User: What is the target?

Model: It is the RNA recognition motif (RRM) domain of the probable U2 small nuclear ribonucleoprotein B'' from Schizosaccharomyces pombe.

User: The binder is a nanobody, and each chain is numbered sequentially, without an antibody scheme.

Target: NTLYVNNLNDKINKNDLRTALYMLFSTYGTVVDIVALKTPKMRGQAHVVFFDPSAAAIAMKALKNFIFFGKEMKIQYAHS

Starting nanobody: QVQLQQSGGGLVQAGGSLRLSCAASGRIVRFMIFGWFRQAPGKEREFVGGISWGSGSTTYADSVRGRFTISRDDAKATVYLQMNSLKPEDTAVYYCATSFDYIVTRDESWYIIWGQGTQVTVSS

Co-folded model of the target and the binder:
């Protein structure tokens, strides 16, 4: 029920990015948490946690190749 | 989650004016952009203009520059498309759409939430 998102624009204010991700992914289901890592190794990356695994699948399909703040968002299932 | 409700279309004679409304429900934040697109019969959908919610900055397609004006009303969470000096060539279904960015983009693929469309017909 967790999606790993990368290739995010790392020049965007972190709070703006978290809010935008929440609003975007909430279109597809209840979002429980968004973890956006700020370290140099983890910049441009986020984990989006859905309440329901089916929402994660719908979001991944709907947002394939989606341009978000000028960059194509890459989404895959998280292994955690 | 944001939803867009459009209103204000109709039939108008060439040279006339119409104002389209795009009312947003849900949370609006300063890093949202709103675009207006239109699709005439038998043609591909094309960008008309857009506005950045935060800055108020607007961008227009060349075909409408000087005739169309986009504005927003914060209190009503509504974006307007004021269309003046209308031509038969402006006849189309008009769509408003929104996405997350600081700067308006002309590419419809960047827009995630779309209004239902509003018919505008301009008679000669």
């Amino acid at each position: 029920n967790t999606l790993y998102v990368n290739n995010l624009n790392d020049k965007i204010n972190k709070n703006d990015l978290r809010t935008a991700l929440y609003m975007l992914f909430s279109t597809y289901g209840t979002v429980v948490d968004i973890v956006a890592l700020k370290t140099p190794k983890m910049r441009g990356q986020a984990h989006v946690v859905f309440f329901d695994p089916s929402a994660a699948a719908i979001a991944m399909k709907a947002l394939k190749n989606f341009i978000f703040f000028g960059k194509e968002m890459k989404i895959q299932y998280a292994h955690s | 989650q944001v939803q867009l409700q459009q209103s204000g279309g109709g039939l108008v004679q060439a040279g006339g004016s119409l104002r389209l409304s795009c009312a947003a429900s849900g949370r609006i934040v300063r890093f949202m952009i709103f675009g207006w697109f239109r699709q005439a019969p038998g043609k591909e959908r094309e960008f008309v203009g857009g506005i950045s919610w935060g800055s108020g900055s607007t961008t227009y397609a060349d075909s409408v520059r000087g005739r169309f004006t986009i504005s927003r009303d914060d209190a009503k969470a509504t974006v307007y498309l004021q269309m003046n000096s209308l031509k038969p060539e402006d006849t189309a279904v008009y769509y408003c759409a929104t996405s997350f960015d600081y700067i308006v983009t002309r590419d419809e693929s960047w827009y995630i939430i779309w209004g239902q469309g509003t018919q505008v017909t301009v008679s000669s």

Where does it sit?

Model: Its CDR1 and CDR3 loops cover a largely hydrophobic patch. The target contributes helical residues, including Asp16, Thr19, Ala20, Met23 and Leu24, along with Ile12 and the loop from Asn65 to Gly70. All structures and binding outcomes here are predicted from models of the complex, not measured.

User: What does W110Q do in the nanobody's CDR3? Trp110 rests against the target's Ile67 and Gly70.

Model: Predicted binding is stronger, so this becomes the working design. Gln110 lies against the target's Phe66 and Ile67 and hydrogen-bonds to the Ile67 backbone. A slim, polar side chain may suit this exposed stretch of main chain better than a bulky ring.

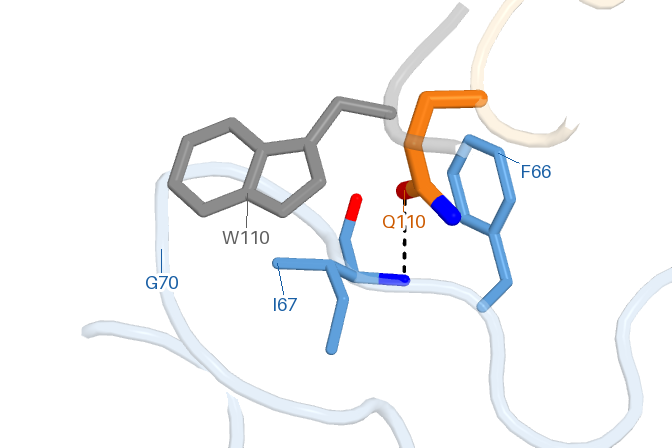
W110Q beside the target's Phe66, Ile67 and Gly70, with the old side chain gray, the new one orange and target residues blue. The close-ups each come from a single predicted structure, whose polar contacts are dashed; only those that persist from model to model count as bonds in the text.

User: And F31G, in CDR1? Phe31 touches the target's Asp16, Thr19, Ala20 and Phe69.

Model: Computed binding goes down, and Phe31 stays. Gly31 only grazes Phe69. The binder's Val2 and Met32 replace Arg27 and Val29 against the target's Met23, and Gln110 loses its hydrogen bond. Removing the ring probably leaves a gap that unsettles the wider interface.

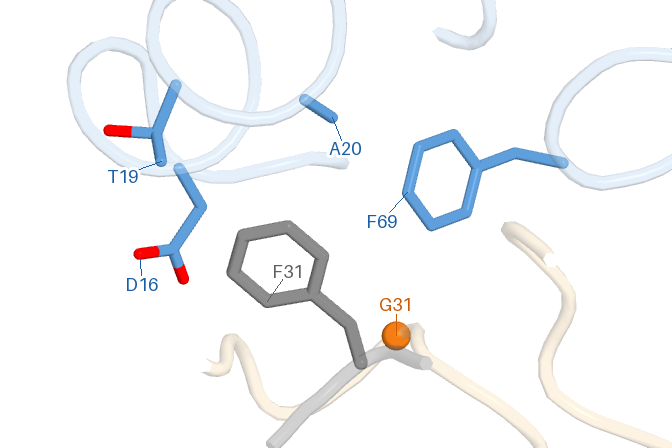
F31G with the target's Asp16, Thr19, Ala20 and Phe69.

User: What about S99K with F100M, in CDR3? Ser99 brushes the target's Phe66, and Phe100 sits on its Met23 and Leu24.

Model: The pair ranks lower and is dropped. Yet Lys99 hydrogen-bonds to the target's Ile67 backbone, and Met100 reaches Ala20 and Phe69 as well as Met23 and Leu24. These contacts don't explain the loss, and neither change can be blamed alone.

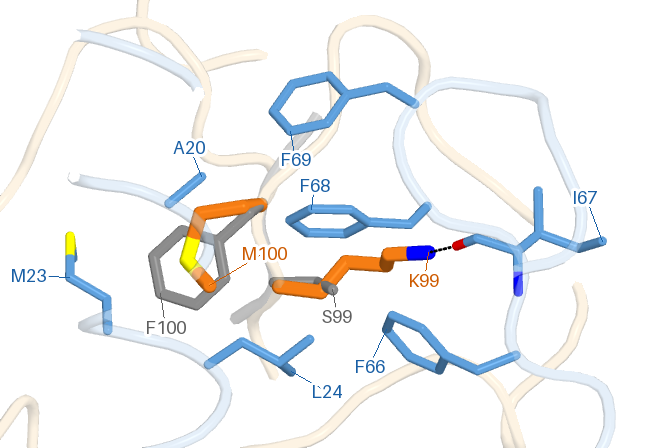
F100M and S99K with the target's Ala20, Met23, Leu24 and Phe66 through Phe69.

User: How do D101Q and D107R fare together in CDR3? Asp101 skims the target's Phe69, while Asp107 has no consistent contact.

Model: They are predicted to stabilize the complex, and both join the working design. Gln101 hydrogen-bonds to the target's backbone at Ile67 and Phe69, while Arg107 just brushes Ile67. A neutral amide plausibly fits this hydrophobic loop better than a carboxylate, though this step cannot divide the credit.

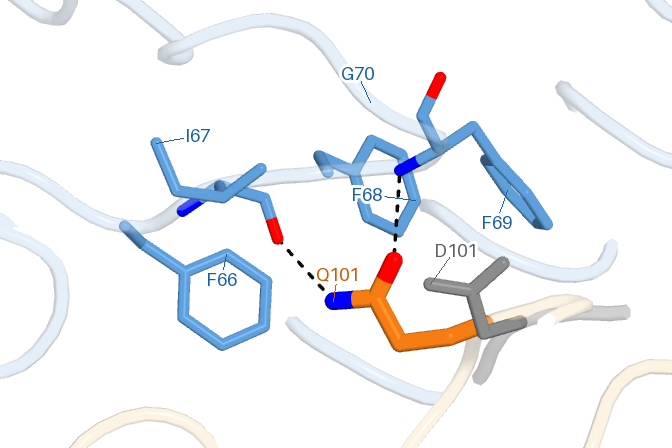
D101Q beside the target's Phe66 through Gly70.

User: Suppose the change is Q110D. Gln110 contacts the target's Phe66 and Ile67, with a hydrogen bond to the latter's backbone.

Model: Predicted binding is about the same, so Gln110 is kept. Asp110 loses the bond and only skims both residues, while the binder's Gln1 picks up the target's Thr27. The bond seems dispensable, and the earlier gain may have owed something to removing tryptophan.

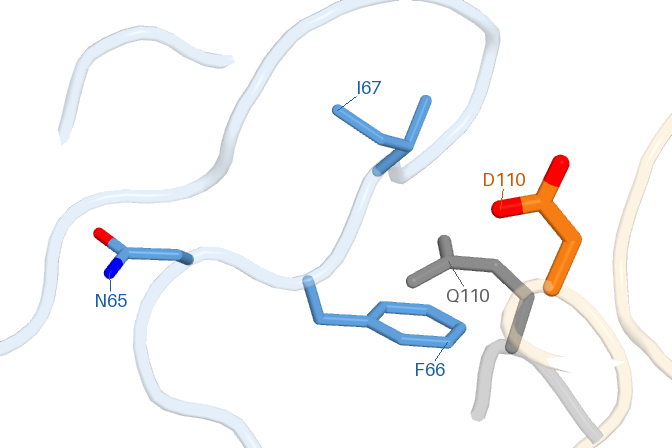
Q110D with the target's Asn65, Phe66 and Ile67.

User: And S109N next door? Ser109 has only a glancing contact with the target's Phe66.

Model: The ranking is essentially unchanged, and serine remains. Asn109 is just as marginal against Phe66, so exchanging small polar residues at this rim probably matters little.

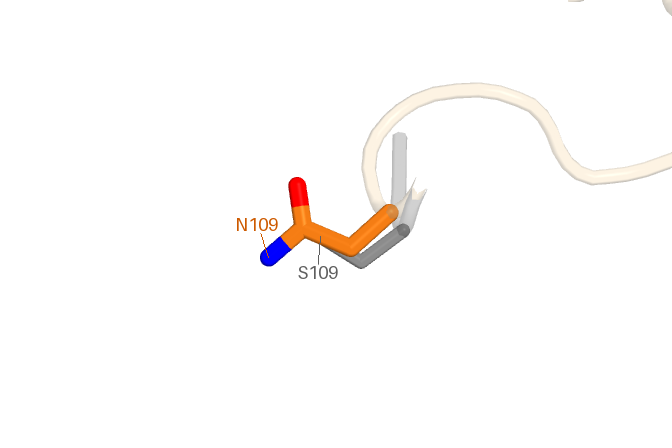
S109N, with no target residue near enough to be drawn.

User: What happens with F31L? The CDR1 phenylalanine spans the target's Asp16, Thr19, Ala20 and Phe69.

Model: Predicted binding is much weaker, and the change is discarded. Leu31 retains Asp16 and Phe69 but misses Thr19 and Ala20. The binder's Arg27 and Val29 give way to Val2 and Ile28 at the target's Met23, and Phe100 slips off the target's Leu24. Hydrophobicity alone seems insufficient without the flat ring, although the contacts don't show why the loss is larger than with glycine.

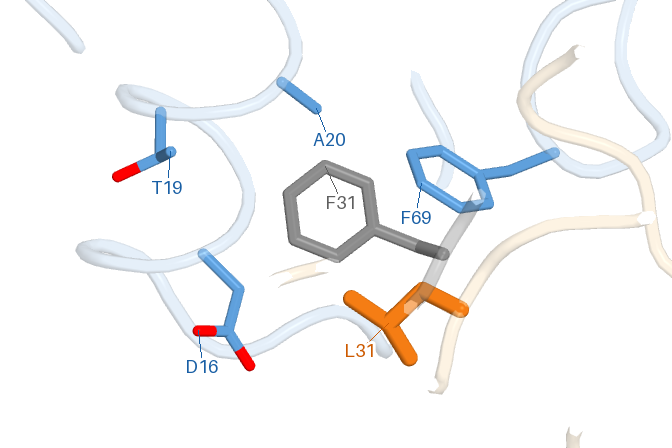
F31L with the target's Asp16, Thr19, Ala20 and Phe69.

User: How about Q101P in CDR3? Gln101 hydrogen-bonds to the target's backbone at Ile67 and Phe69.

Model: It is disfavored by the calculation, so glutamine stays. Pro101 makes only faint contact with those residues. Proline has no hydrogen-bond donor and little reach, which likely accounts for the decline.

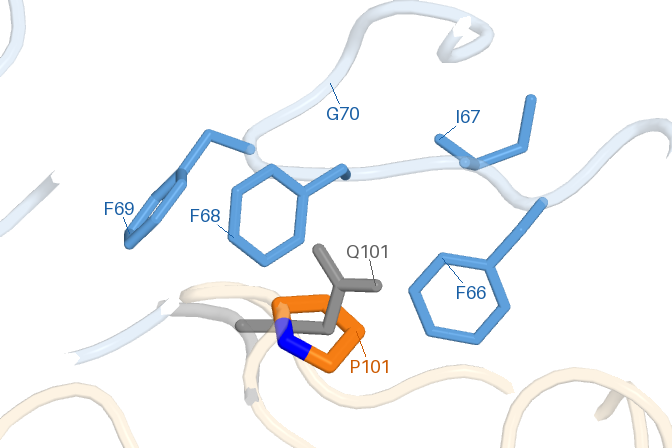
Q101P beside the target's Phe66 through Gly70.

User: In CDR1, Arg27 lies against the target's Met23. What does R27A do?

Model: Computed binding falls, and Arg27 is retained. Ala27 hardly reaches Met23. Arginine's long carbon stem probably covers the methionine in a way that a methyl group cannot.

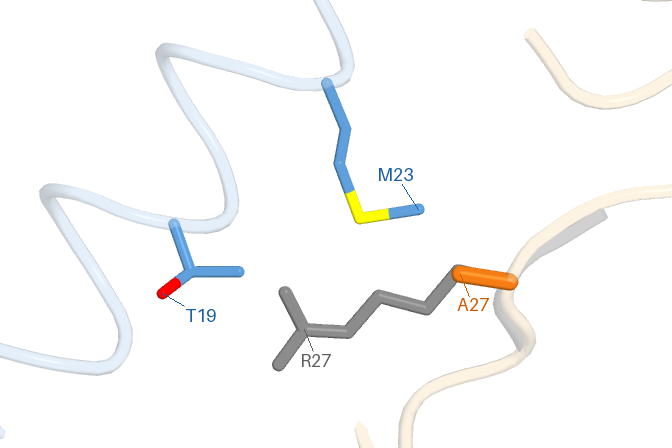
R27A with the target's Thr19 and Met23.

User: What about R30N with F31K, also in CDR1? Arg30 forms a salt bridge with the target's Asp16, and Phe31 covers Asp16, Thr19, Ala20 and Phe69.

Model: This variant ranks far lower and is set aside. The model finds no reliable placement for it, so new contacts cannot be described. Losing the salt bridge and putting a charge where the ring sat could each hurt, but their effects are not separated.

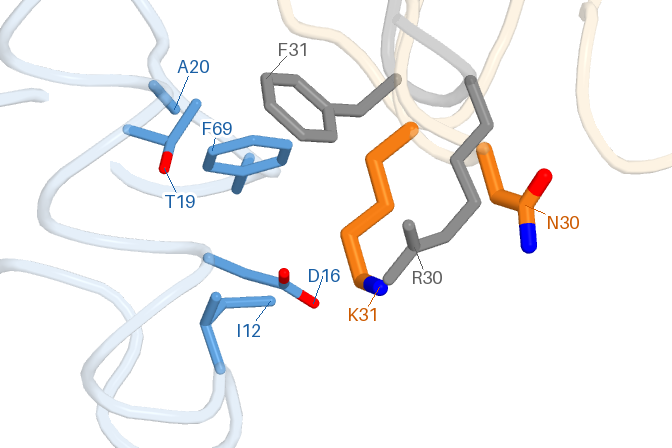
F31K and R30N with the target's Ile12, Asp16, Thr19, Ala20 and Phe69.

User: And R27S in CDR1 with S99L in CDR3? Arg27 leans on the target's Met23, while Ser99 grazes its Phe66.

Model: The pair is strongly disfavored by the calculation, leaving the working design as it was. How this variant would dock is uncertain. Serine may uncover Met23, as alanine did, and leucine may crowd the base of CDR3, but both are conjectures.

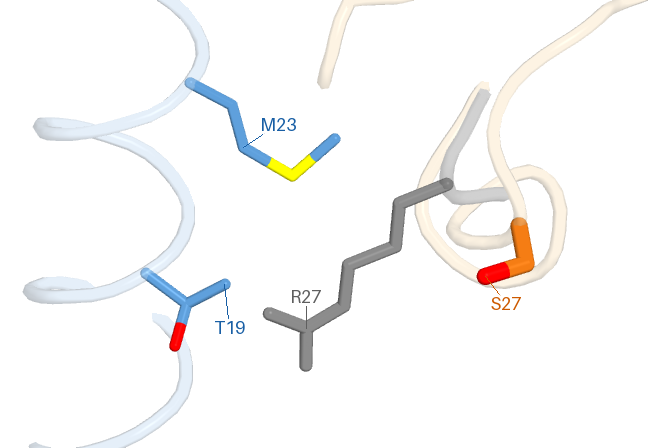
R27S, with the variant overlaid on the earlier design's pose, near the target's Thr19 and Met23.

User: What does I103P do? Ile103, in CDR3, makes no lasting contact with the target.

Model: Predicted binding is much stronger, and Pro103 enters the working design. It makes no lasting contact either, but nearby Gln101 now nestles against the target's Phe66, Phe68 and Phe69, keeping its hydrogen bond to Phe69 and giving up the one to Ile67. Proline restricts the backbone, so it may hold CDR3 in a shape that fits the target's loop.

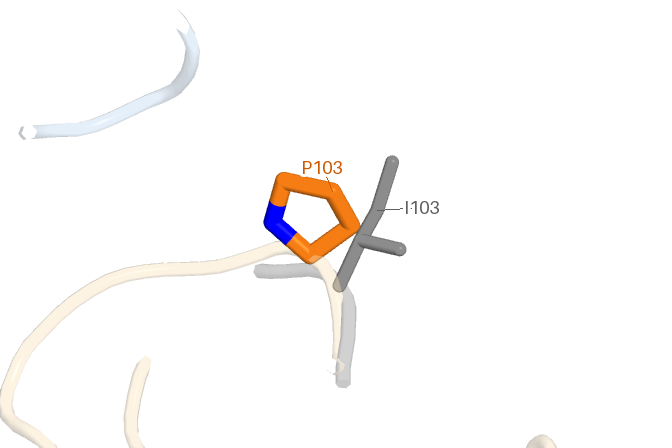
I103P, with no target residue close enough to appear.

User: What if the change is R27Q? The CDR1 arginine still rests on the target's Met23.

Model: Computed binding holds roughly level, and Arg27 stays. Gln27 only lightly touches the target's Thr19 and Met23. Set beside alanine, this suggests that length matters more than charge, though the contacts alone don't distinguish the two replacements.

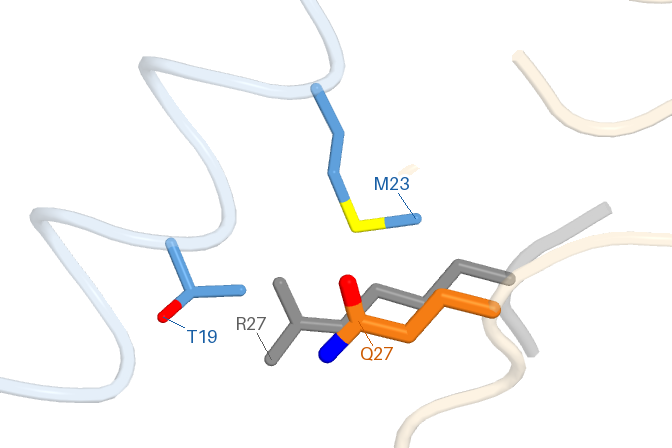
R27Q with the target's Thr19 and Met23.

User: And Q101G in CDR3? Gln101 lies against the target's Phe66, Phe68 and Phe69 and bonds to the Phe69 backbone.

Model: It is predicted to destabilize the complex and is not kept. Gly101 is left with a faint touch on Phe69. Like proline, it lacks the long amide side chain, which supports a direct role for glutamine here.

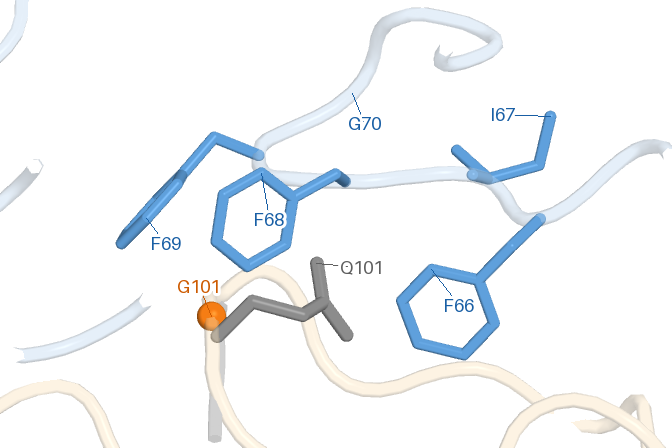
Q101G beside the target's Phe66 through Gly70.

User: How do Y102L and Q110M fare together in CDR3? Tyr102 contacts the target's Ile12 and Phe69. Gln110 contacts its Phe66 and Ile67 and bonds to the Ile67 backbone.

Model: Computed binding drops sharply, so neither is adopted. Leu102 loses Ile12 and merely skims Phe69 and Gly70, while Met110 keeps the packing without the bond. The binder's Gln101 also leaves Phe66 and regains its bond to Ile67. Since aspartate was tolerated at 110, losing the tyrosine is the likelier cause, but that is not isolated.

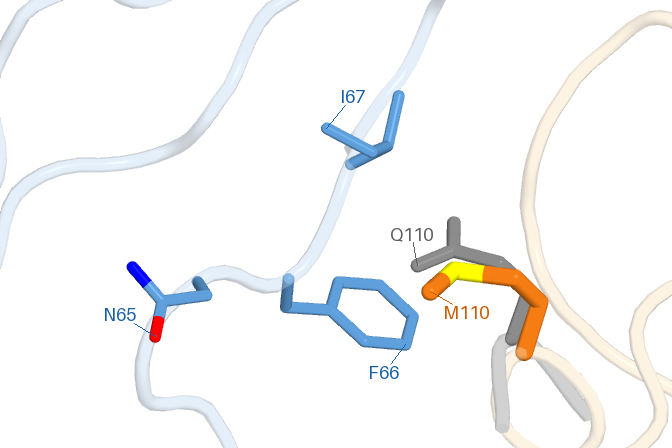
Q110M with the target's Asn65, Phe66 and Ile67.

User: What about F31Y in CDR1? Phe31 now touches the target's Asp16, Thr19, Ala20, Met23 and Phe69.

Model: Predicted binding is far weaker, and phenylalanine remains. The model cannot place this variant with confidence. Tyrosine adds only a hydroxyl, so the pocket may lack room or a hydrogen-bond partner for it.

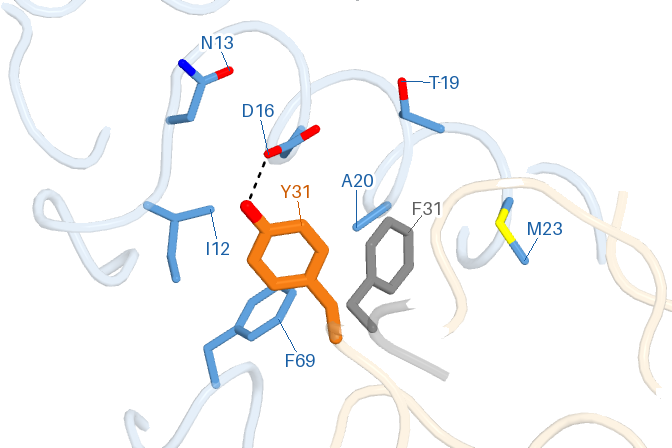
F31Y with the target's Ile12, Asn13, Asp16, Thr19, Ala20, Met23 and Phe69.

User: Which design is best overall?

Model: The one carrying D101Q, I103P, D107R and W110Q. It ranks far higher than the start, with a confidently modeled interface.

Its sequence: QVQLQQSGGGLVQAGGSLRLSCAASGRIVRFMIFGWFRQAPGKEREFVGGISWGSGSTTYADSVRGRFTISRDDAKATVYLQMNSLKPEDTAVYYCATSFQYPVTRRESQYIIWGQGTQVTVSS

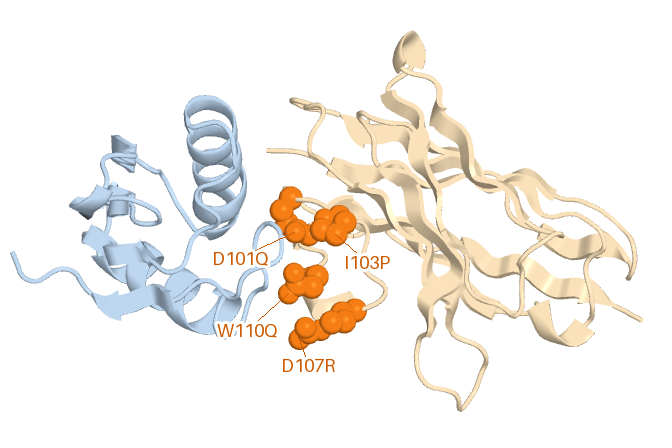
The whole final complex, with the target pale blue, the binder pale orange and side chains that differ from the start as orange spheres.

User: So what does this target want from a binder?

Model: The predictions favor hydrophobic cover for the target's helix. Above all, that means phenylalanine at binder position 31, lodged between the helix and the target's Phe69. Arg27 and Val29 cover the target's Met23, with glutamine also tolerated at 27. Phe100 covers Met23 and Leu24, and Ile112 reaches Leu24, Thr27 and Phe66, though Val29, Phe100 and Ile112 were never changed alone.

Along the target's loop, the calculation favors glutamine at binder position 101, able both to pack against phenylalanines and to hydrogen-bond to backbone. It also favors proline at 103, apparently for loop shape, and probably tyrosine at 102, against the target's Ile12 and Phe69. Position 110 does better with glutamine than tryptophan and accepts aspartate, while Arg107 has no demonstrated benefit of its own.

The predictions argue against replacing the binder's Phe31, even with leucine or tyrosine, against cutting position 27 down to alanine, and against glycine or proline at 101. Larger side chains at 99 also warrant caution, though they appeared only in paired changes.